Nanobody mutations at a surface site of 7,8-dihydroneopterin aldolase

An asparagine at the tip of a helix, just ahead of a phenylalanine and a proline, marks this site on 7,8-dihydroneopterin aldolase from an Acidobacteriota bacterium. All structures and binding effects described here are computed, not measured.

Target sequence: MTDRIIVSGIRFHARHGATRLEREIGVRYFVSVEMEKDLHTSMASDSLEDTVDYAKVHQVVLEVARSEPFYLLETLAGEVAGRLLANFPILAVHVEIRKETPVLDGIVDWVGVKIERRQGDKIPLRGEPS

Starting nanobody: QVQLQESGGGLVQAGGSLRLSCTYSGQTSSIYAMGWFRQAPGKERETVATITGYYGNAQYADAVKGRFTISRDNAKDTVYLEMNSLKPEDTAVYYCASASGLRGRGRYDNWGQGTQVTVSS

Computed backbone of the complex, before any changes:
Amino acid sequence: MTDRIIVSGIRFHARHGATRLEREIGVRYFVSVEMEKDLHTSMASDSLEDTVDYAKVHQVVLEVARSEPFYLLETLAGEVAGRLLANFPILAVHVEIRKETPVLDGIVDWVGVKIERRQGDKIPLRGEPS
Amino acid sequence: QVQLQESGGGLVQAGGSLRLSCTYSGQTSSIYAMGWFRQAPGKERETVATITGYYGNAQYADAVKGRFTISRDNAKDTVYLEMNSLKPEDTAVYYCASASGLRGRGRYDNWGQGTQVTVSS
């Protein structure tokens, strides 16, 4: 399946990162998500009920971004992917995250990660009582 | 917050069947996974079955494999546990739970009140 729904270039300022400075003053992030879904039904029906509402996807990404701080880009990306796979009728999700002001010695436009997760990928959860 | 309410427990003879339901509400977009857990008298709470993903990827404890089925109905915001070929050893309080964080400890952090299942011999 090659059909995808895309929300590209979600930009926000957030206090993630492994350094104290990043968590105190925040950094600029760029997030894109691409979701694999067979669009045949919605192409025929023209009905929002048969597709994925990208406004809700955007809201979920921002909810994750505004949650507890993440130290690593791949951890933030995994949380986005996991939330999307749990809450939308998609086969897979591709997440790209960029940190636009990396703490490096030298000139770098950004650092980032790209991940892919599919329905059925293992999620290591522990069943602890609250 | 996510709210969970179990139903469907009761008394049944060995070899019988029950269907438990767990309806979830509130901040449901925060849910990563759901599961059924049980606690028999004098024992620690144990995992029975878990379900992840929109389409329902299920995992089962060895003791219930082939007898129990977990499923989810996204239109009704409900997770089910179909329990077949019940044994007296299945007697317990059954709890529904949800996990709201993937990387933040991998814990089930919302719990229902529980429903009693009693299997008589």

Numbering is sequential along each chain. Mutated residues belong to the nanobody and their contact partners to the target. Each step modifies the best design so far and is compared with it.

Step 1 introduces S29F/Y54G. Ser29 in CDR1 hydrogen-bonds to Glu63 and Asn87, while Tyr54 in CDR2 lies against Ala86 through Pro89 and makes backbone hydrogen bonds with Leu85 and Gln119. Predicted binding is much weaker, and no reliable pose emerges. Losing the broad tyrosine ring is a plausible cause, although the two mutations are not separated.

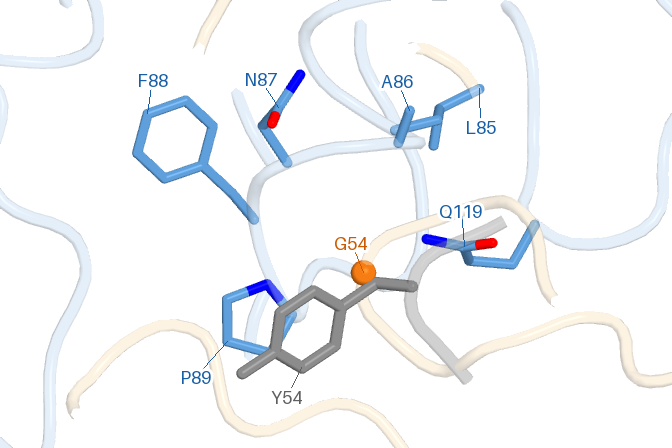
Y54G beside target Leu85 to Pro89, with the old side chain gray, the new one orange and target residues blue. Here and below, any dashes link polar atoms that lie close in one sampled model; the description keeps to bonds found in a majority of the models.

Step 2 makes I31F/R107H/Y108F. The Ile31 backbone bonds to Asn87; in CDR3, Arg107 grazes Arg126 and Tyr108 rests on Leu125. The predicted effect is positive, and all three are carried forward. Phe31 makes only light contacts, but His107 packs against Arg126, and Phe108 covers Leu125 and Gly127 and pairs backbones with Arg126. A closer fit to the target's tail, with less positive charge facing Arg126, may explain the gain.

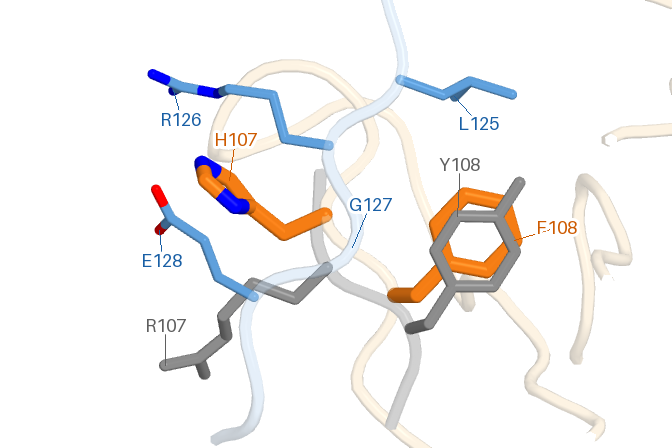
Y108F/R107H beside target Leu125 to Glu128.

Step 3 tests F31L/Y55D. Phe31 brushes Arg83, Ala86 and Asn87, and Tyr55 in CDR2 packs on Pro89 and Gln119 and bonds to the Pro89 backbone. The pair is expected to reduce affinity sharply. Leu31 makes a backbone bond to Asn87, but Asp55 retains only Gln119. A short, charged side chain probably covers proline poorly.

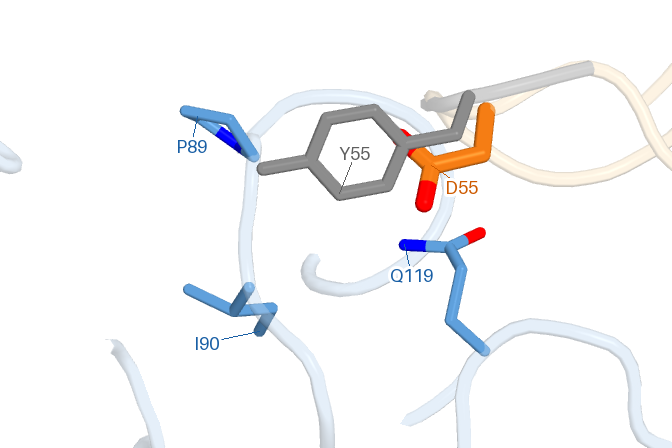
Y55D near target Pro89 and Gln119.

Step 4 alters CDR3 with S100T/G101I/F108K. The Ser100 backbone bonds to Arg83, Gly101 skims Glu79, and Phe108 holds Leu125 to Gly127. Predicted binding is weaker. The pose shifts: Thr100 keeps its bond and Ile101 reaches Glu68 and Phe70, but Lys108 leaves the tail and nanobody Arg103 loses Pro69 and Phe70. The new packing apparently fails to offset these losses.

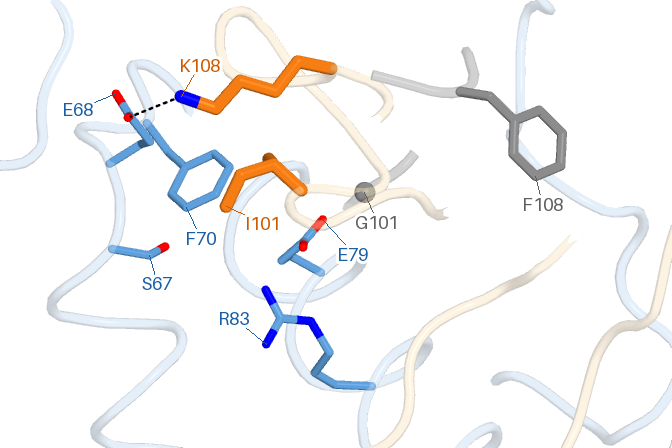
F108K/G101I near target Glu68, Phe70 and Glu79, with the old binder laid onto the new pose.

Step 5 makes Y32V, at a CDR1 tyrosine touching Gly82 and Ile123. This mutation is expected to enhance affinity and is kept. Val32 sits against Gly82 and Arg83, while nanobody Thr52 and Gln59 gain contacts with Ile123, and Ser29 packs on Asn87. The smaller side chain may let neighboring loops settle closer to the target.

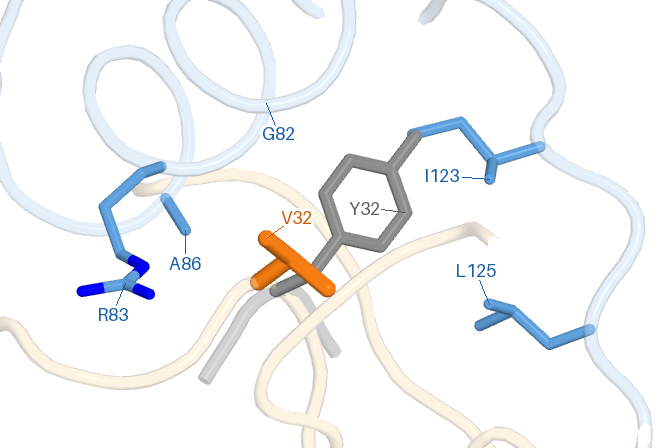
Y32V near target Gly82, Arg83 and Ile123.

Step 6 combines S30D/R103K/G104E. Ser30 and Gly104 only graze Arg83 and Arg126, respectively. Arg103 in CDR3 forms salt bridges with Glu68 and Glu79, bonds to the Pro69 backbone, and packs on Phe70 and Thr75. The predicted effect is strongly negative, with no dependable pose. Lysine may not reproduce arginine's multiple bonds, and Glu104 adds negative charge near an acidic patch.

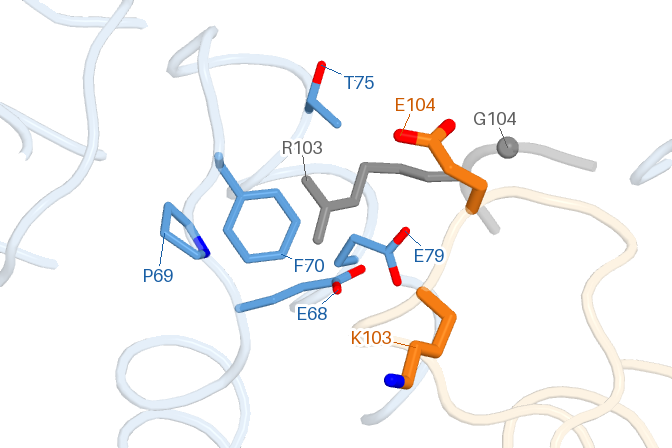
R103K/G104E near target Glu68, Phe70 and Glu79, with the variant laid onto the earlier pose.

Step 7 places G101P/L102P in CDR3, where Gly101 lightly touches Glu79 and the Leu102 backbone bonds to it. Predicted binding is far weaker. Pro101 packs on Glu79 and Arg83, but Pro102 has no stable contact, and nanobody Ser29 loses Arg83 and Asn87. Proline lacks an amide hydrogen and restricts the backbone, either of which could disrupt this loop.

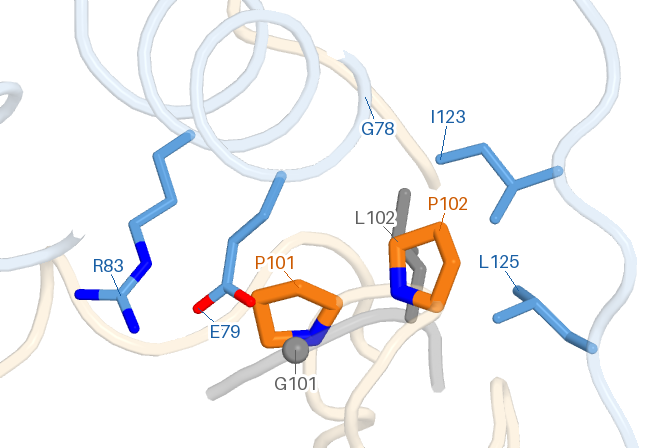
L102P/G101P near target Glu79 and Arg83.

Step 8 brings in S29G/F31L/G106Y. Ser29 packs on Asn87 and bonds through its backbone to Arg83 and Asn87, the Phe31 backbone also bonds to Asn87, and Gly106 skirts Arg126 and Glu128. A large drop in affinity is predicted. Tyr106 reaches Ile123 and Leu125, but positions 29 and 31 each lose a bond, and nanobody Thr52 and Gln59 lose contacts with the tail. The added ring may compete with them for that surface.

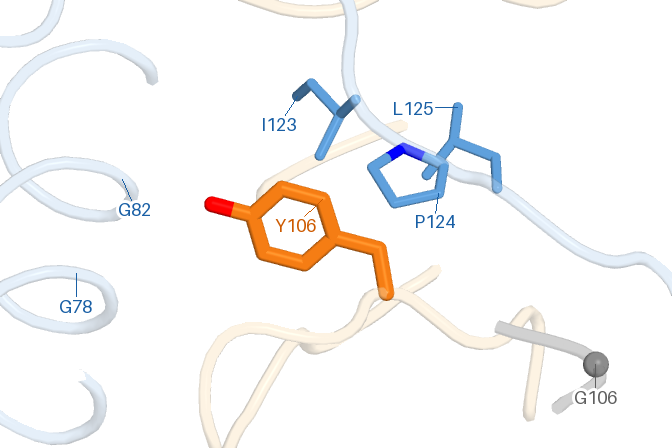
G106Y near target Ile123 to Leu125, with the old binder laid onto the new pose.

Step 9 tries S29G/S30V/H107F. Ser29 engages Arg83 and Asn87, Ser30 brushes Arg83, and His107 packs on Leu125 and Arg126 and hydrogen-bonds with the Arg126 backbone. The predicted effect is negative. Gly29 loses Asn87, Val30 makes only glancing contacts, and Phe107 keeps the packing without the bonds. The lost polar contacts could account for the decline.

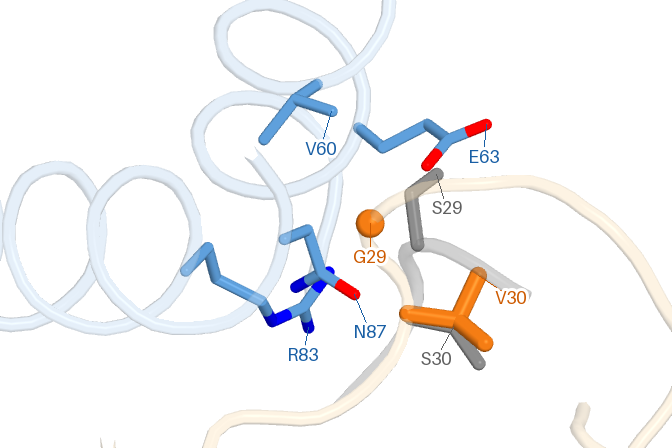
S29G/S30V near target Glu63, Arg83 and Asn87.

Step 10 applies Q59I/R103V. Gln59 in CDR2 bonds to the Ile123 backbone, and Arg103 bridges Glu68 and Glu79. These mutations are expected to reduce affinity greatly. The pose moves, and neither new residue holds a lasting contact. Aliphatic side chains cannot supply the charge or hydrogen bonds that these positions appear to use.

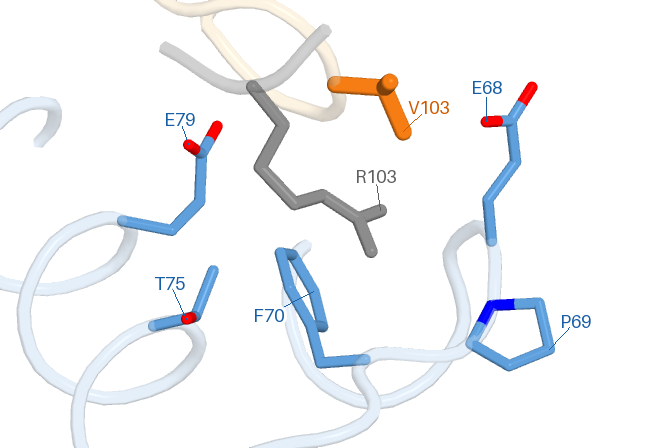
R103V near target Glu68, Phe70 and Glu79.

Step 11 pairs Y55M/L102H. Tyr55 lies on Pro89 and Gln119, and Leu102 makes its backbone bond to Glu79. Predicted binding is much weaker. Met55 keeps both partners, whereas His102 bonds to Glu68 instead, and CDR1 loses bonds to Arg83 and Asn87. A rearranged CDR3 may therefore disturb the other end of the interface.

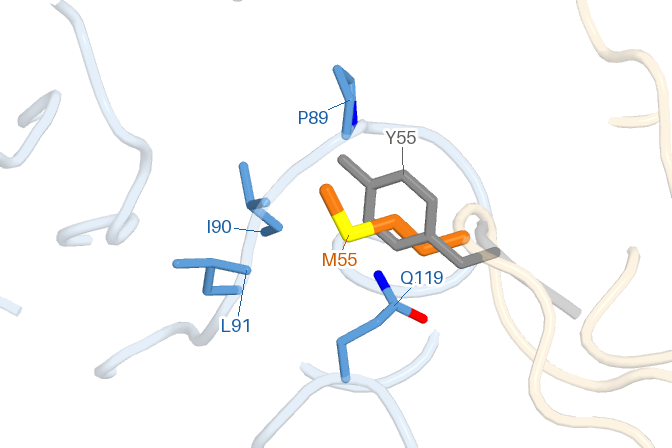
Y55M near target Pro89 and Gln119.

Step 12 introduces R103N/F108L. Arg103 occupies the patch around Glu68, Phe70 and Glu79, and Phe108 spans Leu125 to Gly127. The predicted effect is large and negative. Asn103 merely grazes Pro124, and Leu108 retains only Gly127. Nanobody Arg105 picks up bonds to the Glu68 and Pro69 backbones, but these seem a poor substitute for the salt bridges and aromatic packing.

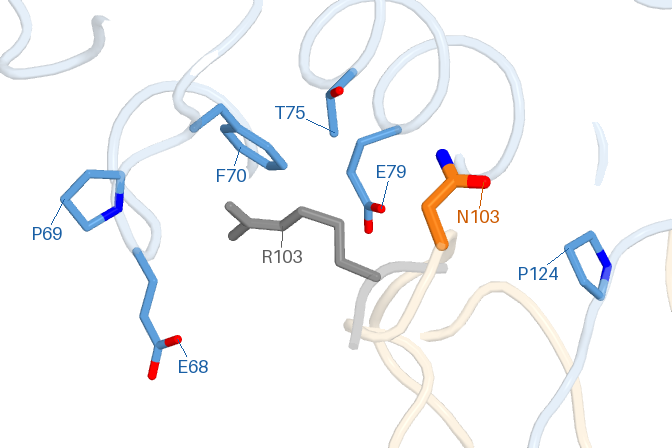
R103N with target Glu68, Glu79 and Pro124.

Step 13 makes L102V alone, at the leucine whose backbone bonds to Glu79. Affinity is predicted to fall. Val102 keeps that bond and adds packing on Ile123, yet nanobody Ser29, Thr52 and Gln59 lose contacts with Arg83, Leu125 and Ile123, respectively. The local contacts do not explain the result; leucine may support a loop shape that valine, proline and histidine do not.

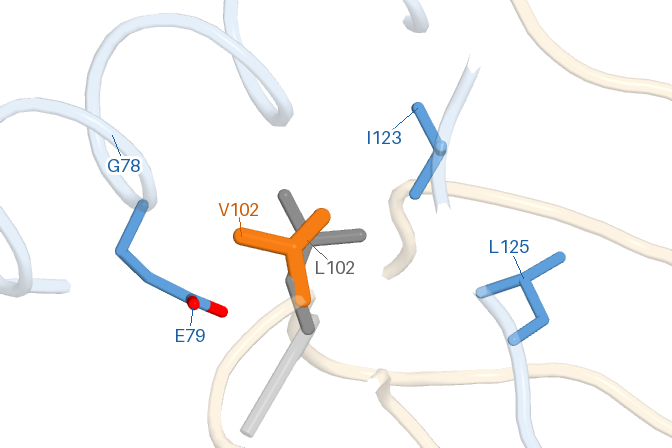
L102V near target Glu79 and Ile123.

Step 14 tests S29Y/A99V. Ser29 contacts Arg83 and Asn87, while Ala99 in CDR3 has no regular partner. Predicted binding is stronger, and both mutations are retained. Tyr29 preserves the two backbone bonds and extends over Lys56, Val60, Asn87 and Phe88, while Val99 just reaches Leu125. Nanobody framework residue Thr47 also gains Gly127 and Glu128, though a few other contacts lapse. The ring's new, largely nonpolar packing is a likely contributor, but it is not tested alone.

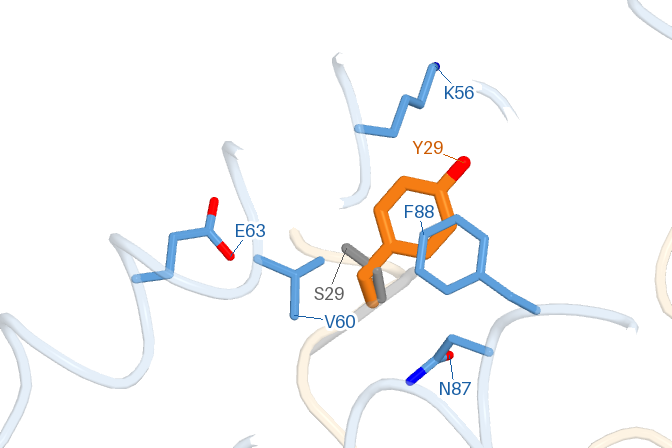
S29Y near target Lys56, Val60, Asn87 and Phe88.

Step 15 combines Y29F/A33S/Y55Q. Tyr29 covers the Val60 and Phe88 patch, Ala33 in CDR1 touches Leu125, and Tyr55 rests on Pro89 and Gln119. The set is expected to reduce affinity severely, and it yields no credible pose. More polar residues at 33 and 55 may suit their nonpolar partners poorly. Phe29 also appears in the unfavorable step 1, but the importance of the tyrosine hydroxyl remains unresolved.

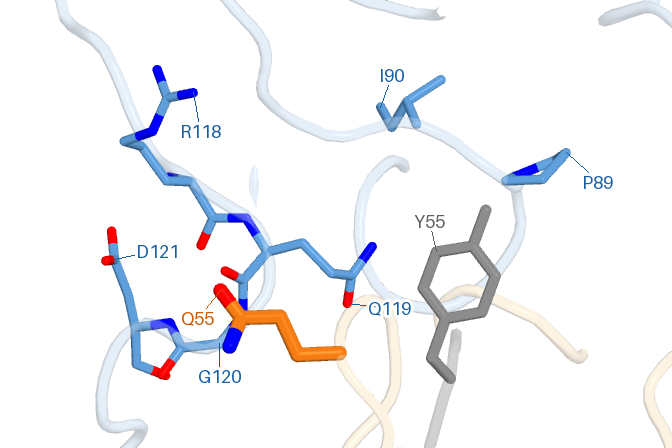
Y55Q near target Pro89 and Gln119, with the variant laid onto the earlier pose.

Step 16 makes T52V/Y55T/S100Q. Thr52 in CDR2 packs on Ile123, Tyr55 on Pro89 and Gln119, and Ser100 brushes Glu79 and Arg83. Predicted binding is far weaker. Val52 adds Leu125 and Gln100 changes little, but Thr55 loses Pro89, and nanobody Thr47 loses its packing on the tail. Threonine is probably too short to replace the ring.

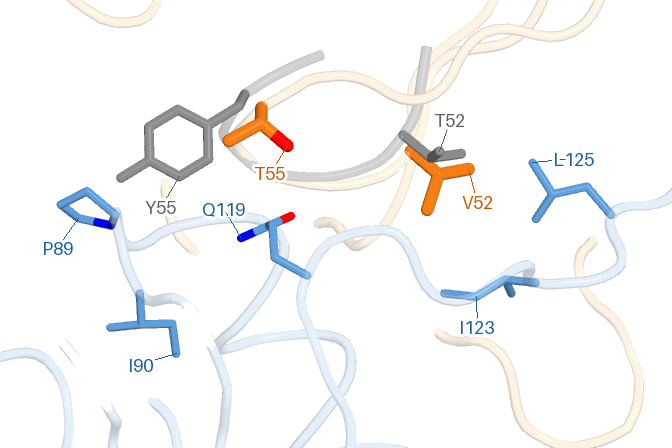
T52V/Y55T near target Pro89, Gln119, Ile123 and Leu125.

Step 17 reworks CDR2 with T52R/G53M/Y55I. Thr52 touches Ile123, Gly53 lies close to Leu85, Ala86 and Gln119, and Tyr55 covers Pro89 and Gln119. The predicted effect is strongly negative, with no trustworthy pose. Long side chains at 52 and 53 may crowd the interface, compounding the loss of the tyrosine.

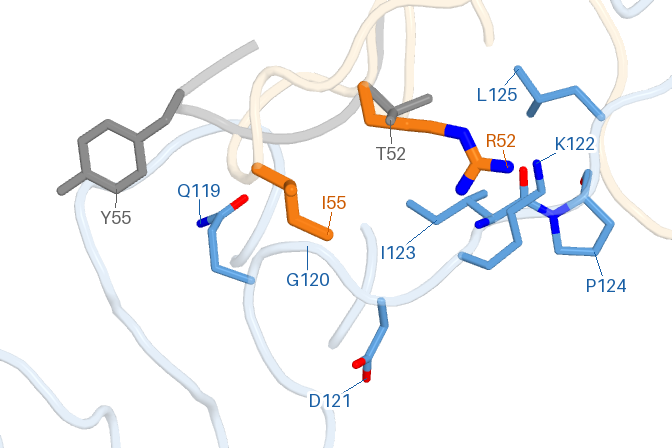
T52R/Y55I near target Gln119 to Leu125, with the variant laid onto the earlier pose.

The best design overall comes from step 14 and carries S29Y/I31F/Y32V/A99V/R107H/Y108F. Its interface is modelled with confidence, and its predicted binding is much stronger than that of the starting nanobody.

Final sequence: QVQLQESGGGLVQAGGSLRLSCTYSGQTYSFVAMGWFRQAPGKERETVATITGYYGNAQYADAVKGRFTISRDNAKDTVYLEMNSLKPEDTAVYYCASVSGLRGRGHFDNWGQGTQVTVSS

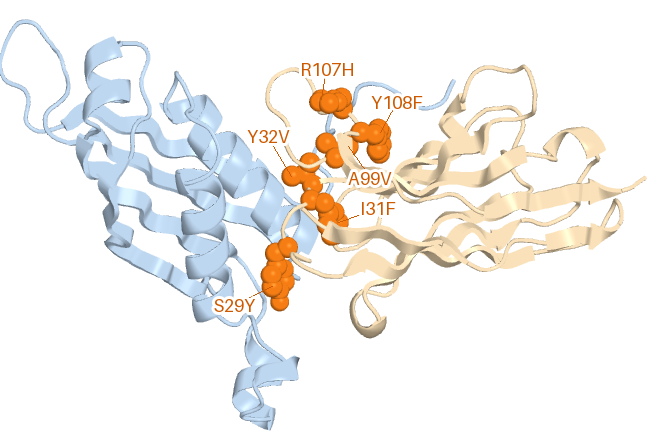
The final complex, with the target pale blue, the nanobody pale orange and side chains that differ from the start as orange spheres.

The predictions favor aromatic coverage around target Asn87: nanobody Tyr29 over Val60 and Phe88, Tyr54 along Ala86 to Pro89, and Tyr55 on Pro89 and Gln119. They favor a compact valine at nanobody position 32, leucine at 102, and arginine at 103 to meet the target's Glu68 and Glu79. Along the target's tail, they favor nanobody Phe108 on Leu125, accompanied by His107, with Gly106 pairing backbones with Arg126.

The predictions disfavor designs that replace nanobody Tyr54, Tyr55, Leu102 or Arg103, remove the ring at 108, put prolines at 101 and 102, or add bulk at 53 or 106. Only Y32V and L102V are tested singly, so the other preferences are inferred from combined mutations.